Shaping a nanobody against a YjbQ family protein

The starting design is a nanobody, a single antibody domain, modelled against a YjbQ family protein from Methanosalsum natronophilum. The structures and binding effects that follow are all computed estimates, untested by experiment.

Target sequence: MKILTRKRTDIIDITSRVNSQIQKSDLNDGICVIYSKHTTNSLVINENEKKLLSDISKLLAKLIPDGKDYLHDSIDNNAAAHLKSTLLNNSLAVPFKNKELELGRWQSLFLFEFDGPRERNLLVSLVKCDNFY

Starting nanobody: QVQLVESGGGLVQAGGSLRLSCTASGRVSSIDSMAWFRQAPGKEREFLATVSFGNDRIYYMDSVKGRFTISRDKGKNTVYLQMDSLKPEDTAVYYCTAHLEYEVGKEYWGQGTQVTVSS

Computed backbone of the complex, before any changes:
Amino acid sequence: MKILTRKRTDIIDITSRVNSQIQKSDLNDGICVIYSKHTTNSLVINENEKKLLSDISKLLAKLIPDGKDYLHDSIDNNAAAHLKSTLLNNSLAVPFKNKELELGRWQSLFLFEFDGPRERNLLVSLVKCDNFY
Amino acid sequence: QVQLVESGGGLVQAGGSLRLSCTASGRVSSIDSMAWFRQAPGKEREFLATVSFGNDRIYYMDSVKGRFTISRDKGKNTVYLQMDSLKPEDTAVYYCTAHLEYEVGKEYWGQGTQVTVSS
């Protein structure tokens, strides 16, 4: 699944694109695994509310500022992006039923870009799951 | 708030060149990136290219890669689109856009400039 990021730091709601992959599959129910093969972005579940997303972006910038004499910056000049990616997730696992993600009312899936603009590739794997209780 | 003004559009023969400019005013110190879009008659807006101000990283869509060049003048808060080897299918209104740091989901748009490529 290809996602275009347009800014150095970017937040993209990927929920509908993931649902579209599930709709195209042969499975009605299971576990959807979303995986980023990159080290300078992350995958997050939170509320799609623009002021909250701005607050999250500001928090990450406060915790891990750019240009703080990181050793990796002598190589790629993107150490802050790697560090933010380390604090967060590179994968999500979300149940789906009747070909839809089993998200709570306030849940959306996000790609957090820390080193854009770039074309990012996310793997979406669907695993058939039996409901044992 | 940021205001964007495009200029440099006009009529050009196929194979010719144009250089578009976009000047930003207002809260320009907070600009994170600027981009170019176009919209041909009866078609949806098409993203063309973007430049990030923080790292000067540039991305081009395949439809314009190798023919169009995005650049910026840091001293003037101006972004350019150099368009070479123009084709009639490049005829469109060209829009400049900007994103501000930490304003998630908000994109500022210029009024657009017309580019017409005659065969």
């Amino acid at each position: 699944m290809k996602i275009l990021t347009r800014k150095r730091t970017d937040i993209i709601d990927i929920t509908s694109r993931v649902n579209s992959q599930i709709q195209k599959s042969d499975l009605n129910d299971g576990i959807c695994v979303i995986y980023s093969k990159h080290t300078t972005n992350s995958l997050v579940i939170n509320e799609n509310e623009k002021k909250l997303l701005s607050d999250i972006s500001k928090l990450l910038a406060k915790l891990i500022p750019d240009g703080k004499d990181y050793l990796h910056d002598s190589i790629d000049n993107n150490a802050a992006a790697h560090l933010k990616s380390t604090l967060l997730n590179n994968s999500l696992a979300v149940p789906f039923k009747n070909k839809e993600l089993e998200l709570g009312r306030w849940q959306s899936l996000f790609l957090f870009e820390f080193d854009g603009p770039r074309e990012r590739n996310l793997l979406v794997s669907l695993v058939k799951c039996d409901n044992f209780y | 708030q940021v205001q964007l003004v495009e200029s440099g559009g006009g009529l050009v023969q196929a194979g010719g060149s144009l250089r578009l400019s976009c000047t930003a005013s207002g809260r320009v110190s907070s600009i994170d990136s600027m981009a170019w879009f176009r919209q041909a008659p009866g078609k949806e807006r098409e993203f063309l290219a973007t430049v990030s101000f923080g790292n000067d990283r540039i991305y081009y869509m395949d439809s314009v890669k190798g023919r169009f060049t995005i650049s910026r003048d840091k001293g003037k808060n101006t972004v350019y689109l150099q368009m070479d080897s123009l084709k009639p299918e490049d005829t469109a209104v060209y829009y400049c856009t900007a994103h501000l740091e930490y304003e998630v989901g908000k994109e500022y748009w210029g009024q657009g400039t017309q580019v017409t490529v005659s065969s």

Residues are numbered sequentially along each chain, without an antibody numbering scheme.

Much of the binder gathers around the target's Arg6, Lys7 and Arg8 loop. Its Ser33 in CDR1 and His99 in CDR3 touch Lys7, while framework Phe47 rests on Leu4 and Arg6. CDR2 spans this loop and a second, from the target's Asp115 to Pro117, where binder Arg57 makes a salt bridge with Asp115. Further along CDR3, Tyr102 and Val104 lie against a target helix. Each step makes one change to the current lead, initially this design.

Does Val104Lys weaken or strengthen the binder's association with the target? It is predicted to weaken it greatly. The valine packs against the target's Leu53 and Ser54, and its backbone hydrogen-bonds to Ser54. With lysine, no reliable binding pose emerges. A long, positive side chain probably suits this partly hydrophobic spot poorly.

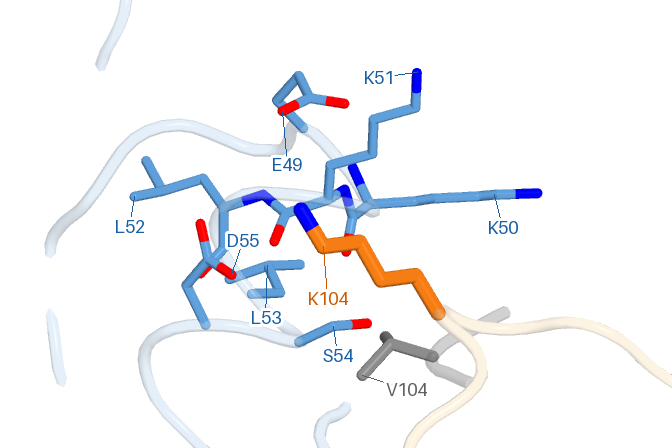
Val104Lys laid onto the earlier design's pose near target Lys50, Leu53 and Ser54, with the old side chain gray, the new one orange and target residues blue. Dashes in these pictures mark polar contacts in a single prediction; the description keeps to bonds found in a majority of the models.

Is Thr50Asp, in CDR2, worth making? Probably not; binding is predicted to fall sharply. The threonine hydrogen-bonds to the backbone of target Arg6 and nestles against Arg6 and Pro117. The aspartate variant cannot be placed with confidence, so a nearby arginine does not guarantee a welcome for an acid.

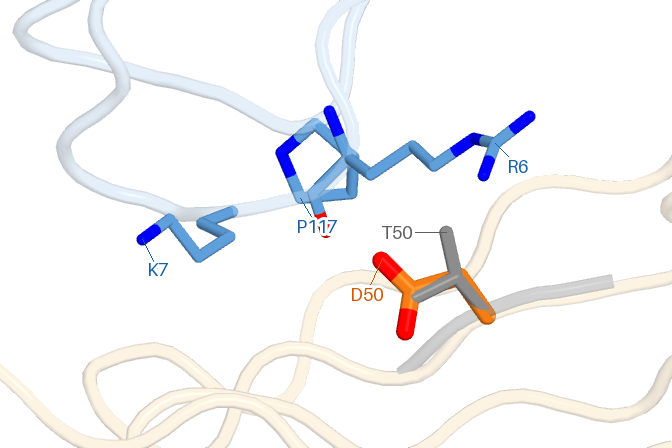
Thr50Asp laid onto the earlier design's pose, beside target Arg6, Lys7 and Pro117.

Thr50Ser: keep or toss? Toss; predicted binding is far worse. Serine retains the hydroxyl and lacks only a methyl group, yet the complex again has no dependable arrangement. Threonine's branched shape may be needed to fill the space by target Arg6 and Pro117.

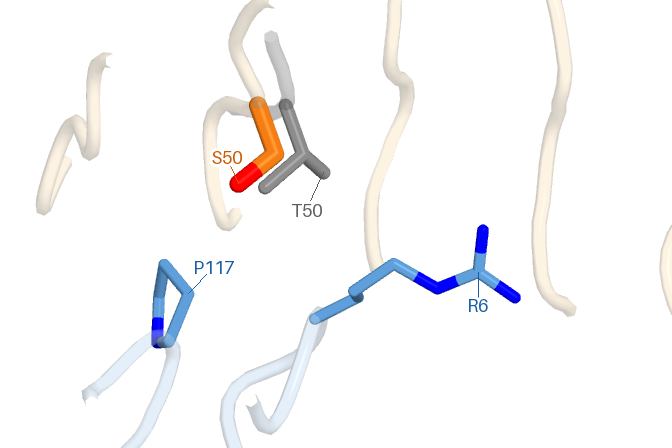
Thr50Ser with target Arg6 and Pro117.

Does His99Met loosen or tighten the association? It tightens it, by prediction, and this variant becomes the current lead. Both side chains lie against target Lys7, but the surroundings shift: binder Asp32 now touches Lys7, and the backbones of binder Leu100 and Glu103 hydrogen-bond to it, while Val104 lets go of target Ser54. Flexible methionine may help CDR3 settle around the lysine.

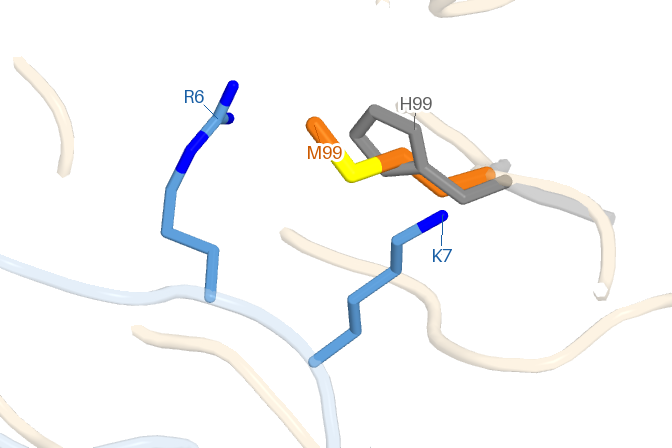
His99Met with target Arg6 and Lys7.

Would Tyr102Arg pay off? Probably not; a steep drop in binding is expected. The tyrosine lies across the target helix at Ser57, Lys58 and Ala61, with a backbone hydrogen bond to Ser54. Arginine leaves the pose uncertain, perhaps because it replaces a broad ring with a positive charge beside Lys58.

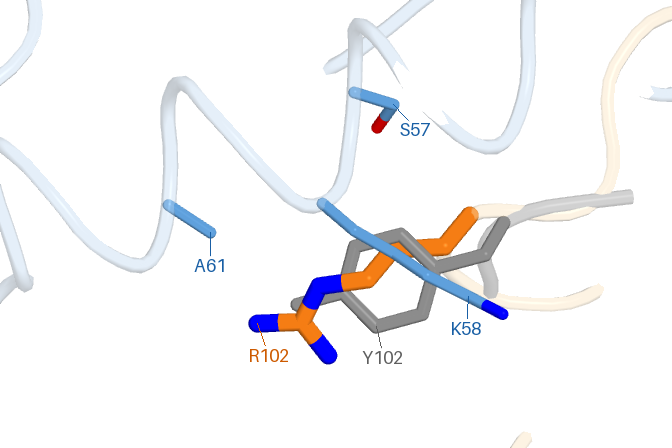
Tyr102Arg with target Ser57, Lys58 and Ala61.

Should we keep Val104Asn or toss it? Toss it; modelled binding worsens. In the current lead, valine packs on target Ile11 and Leu53. Asparagine trades that packing for hydrogen bonds to Ser57 and the Leu53 backbone, and binder Glu103 loses its bond to target Lys7. The new bonds apparently do not repay those losses.

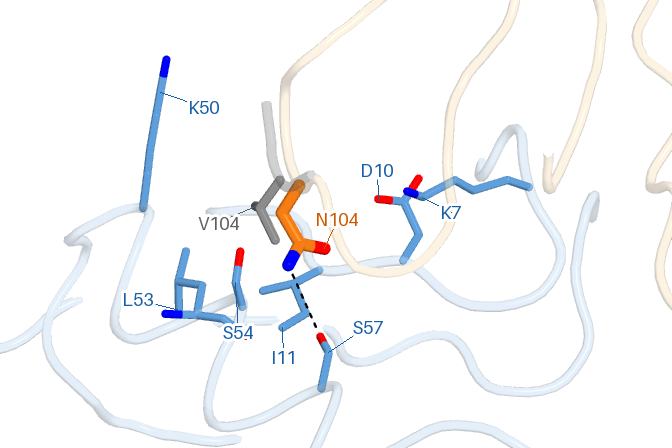
Val104Asn among target residues including Ile11, Leu53 and Ser57.

Does Thr50Tyr strengthen or weaken binding? The prediction is a severe weakening. Threonine's snug fit against target Arg6 and Pro117 gives way to no trustworthy pose. The ring is probably too bulky, and together with aspartate and serine it suggests a site particular about both size and shape.

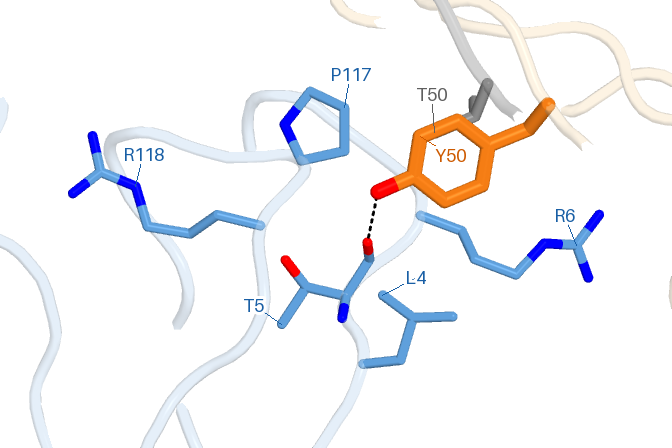
Thr50Tyr with target Leu4, Thr5, Arg6, Pro117 and Arg118.

Is Val104Tyr worthwhile? Probably, yes; a gain in binding is predicted, and it joins Met99 in the current lead. Tyrosine keeps valine's contacts with target Ile11 and Leu53, extends to Asp10, Ser54 and Ser57, and hydrogen-bonds to Ser57. Elsewhere, binder Glu101 gains a salt bridge with target Arg8. The ring seems to supply a polar bond without sacrificing packing.

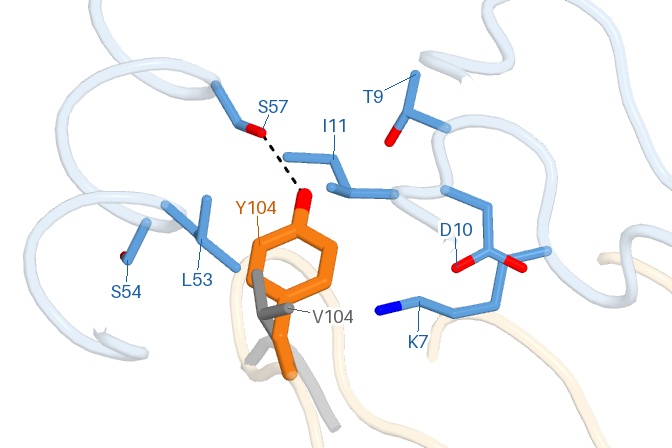
Val104Tyr among target residues including Asp10, Ile11, Leu53 and Ser57.

Tyr104Arg: hold on to it or let it go? Let it go; computed binding falls a long way. The tyrosine's broad contact between the target's strand and helix disappears, with no convincing pose in its place. As with lysine, positive charge may be unwelcome near target Lys7 and Lys50, despite the neighbouring Asp10.

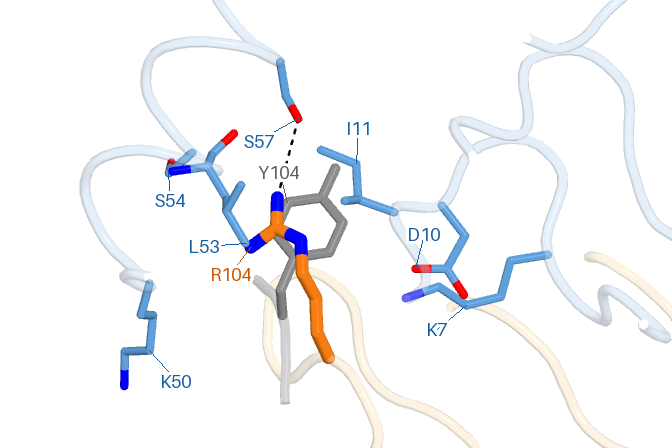
Tyr104Arg among target residues including Lys7, Asp10, Lys50 and Leu53.

Does Tyr59Lys, in CDR2, weaken or strengthen the association? It weakens it in the model. Tyrosine covers target Leu4, Pro117 and Glu119. Lysine keeps the first two but loses Glu119, forming no salt bridge despite their opposite charges. The binder's Glu101 also loses its bridge to target Arg8. The ring's breadth appears to matter here.

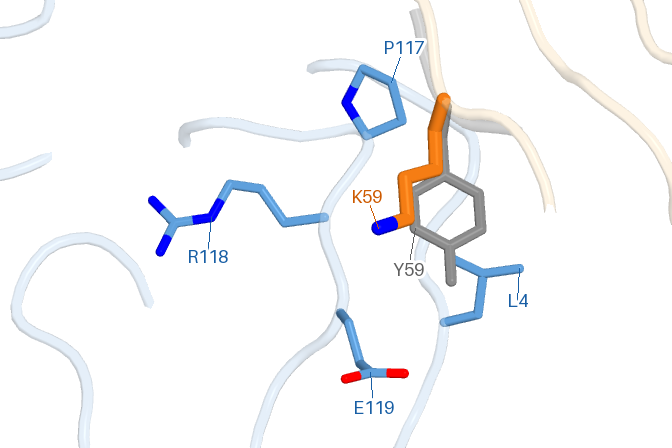
Tyr59Lys with target Leu4, Pro117, Arg118 and Glu119.

Is there anything to gain from Tyr104His? Not for binding; about the same strength is expected, and tyrosine stays. Histidine still packs on target Asp10, Ile11 and Leu53 and bonds to Ser57. It loses Ser54 but adds hydrogen bonds to Asp10 and the Ile11 and Leu53 backbones. An aromatic ring with a polar group seems to be the useful common feature.

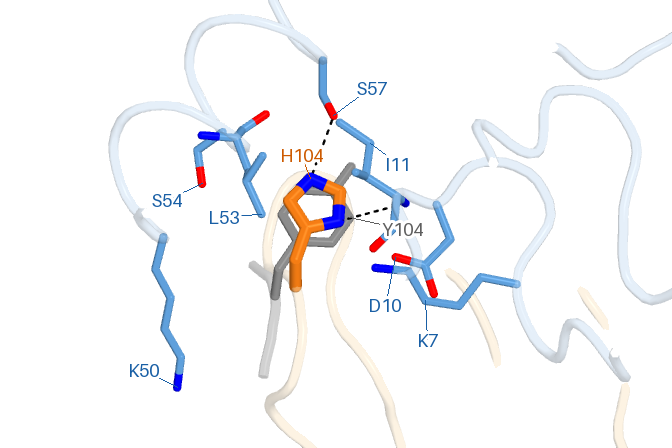
Tyr104His among target residues including Asp10, Ile11, Leu53 and Ser57.

Leu100Asp in CDR3: keep or toss? Toss; binding is predicted to decline. Either residue meets the target only through a backbone hydrogen bond to Lys7, so the local contact does not explain the result. The effect may be indirect: binder Asp32 and Glu103 lose their contacts with Lys7, although Asp32 gains a salt bridge with target Arg8.

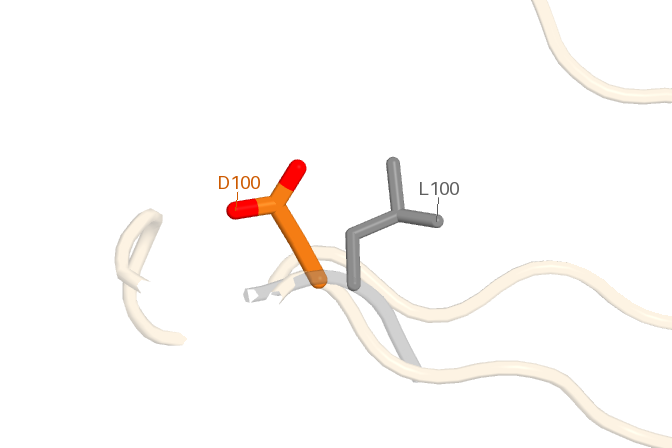
Leu100Asp, with no target residue close enough to be drawn.

Does Tyr59Thr tighten or loosen the binder's hold? It is predicted to loosen it greatly. Threonine still touches target Leu4 and Pro117 and adds a hydrogen bond to the Pro117 backbone, but no longer reaches Glu119. Binder Glu101 and Glu103 also lose their bonds to target Arg8 and Lys7. As with lysine, retaining part of tyrosine's footprint seems insufficient.

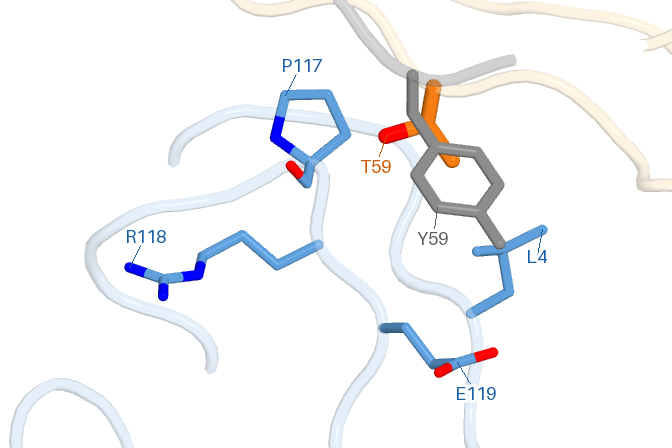
Tyr59Thr with target Leu4, Pro117, Arg118 and Glu119.

Is Gly54Asp, in CDR2, worth a try? Probably, yes; predicted binding rises, and this becomes the current lead. Glycine only grazes target Arg8, whereas aspartate packs against it and forms a salt bridge. Binder Asp32 gains a bridge to target Lys7, and binder Ser52 a hydrogen bond to the Arg8 backbone. These gains apparently outweigh the lost bridge from binder Glu101 and the new acid's closeness to target Asp66.

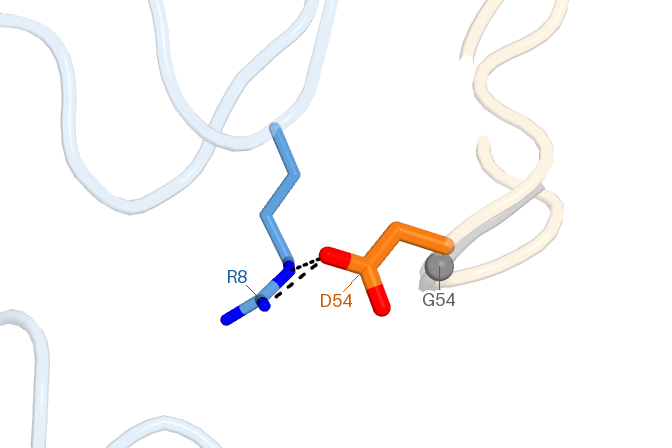
Gly54Asp with target Arg8.

Do we keep Ser33Thr in CDR1, or toss it? Toss it; modelled binding is much poorer. Threonine preserves serine's contact with target Lys7 and adds a hydrogen bond to the Arg6 backbone. However, binder Thr50 stops packing on Arg6, and binder Ser52 loses its contacts with Lys7 and Arg8. The extra methyl may nudge the target loop away from CDR2.

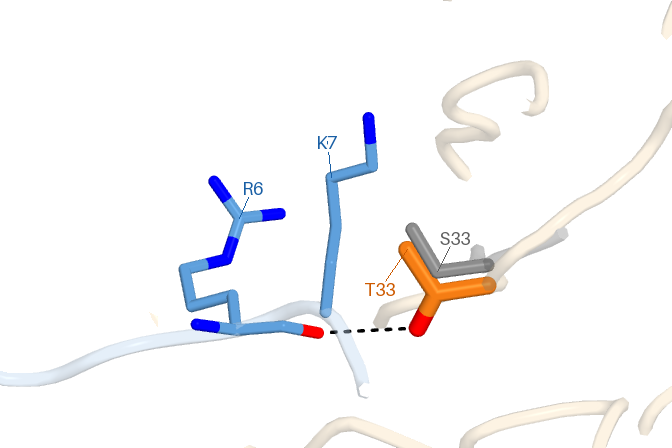
Ser33Thr with target Arg6 and Lys7.

The best design overall carries Gly54Asp+His99Met+Val104Tyr. Its predicted binding is far better than at the start, though confidence in the modelled interface is only moderate.

Final nanobody: QVQLVESGGGLVQAGGSLRLSCTASGRVSSIDSMAWFRQAPGKEREFLATVSFDNDRIYYMDSVKGRFTISRDKGKNTVYLQMDSLKPEDTAVYYCTAMLEYEYGKEYWGQGTQVTVSS

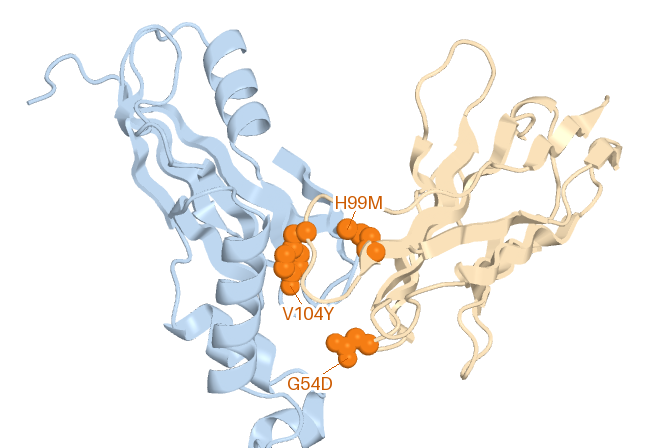
The whole final complex, with the target pale blue, the binder pale orange and the side chains that differ from the start as orange spheres.

What, then, does this target want from a binder? The predictions favor a close fit around its positive Arg6, Lys7 and Arg8 loop: a small serine at binder position 33, threonine at 50, flexible methionine at 99, and an aspartate at 54 that can reach Arg8. They also favor aromatic rings on either side, with binder Tyr59 over target Leu4, Pro117 and Glu119, binder Tyr102 along the helix, and tyrosine or histidine at binder position 104, between target Ile11 and Leu53.

They argue against replacing those rings with lysine or arginine, placing acids at binder positions 50 or 100, resizing positions 33 and 50, and buying a hydrogen bond at the expense of packing.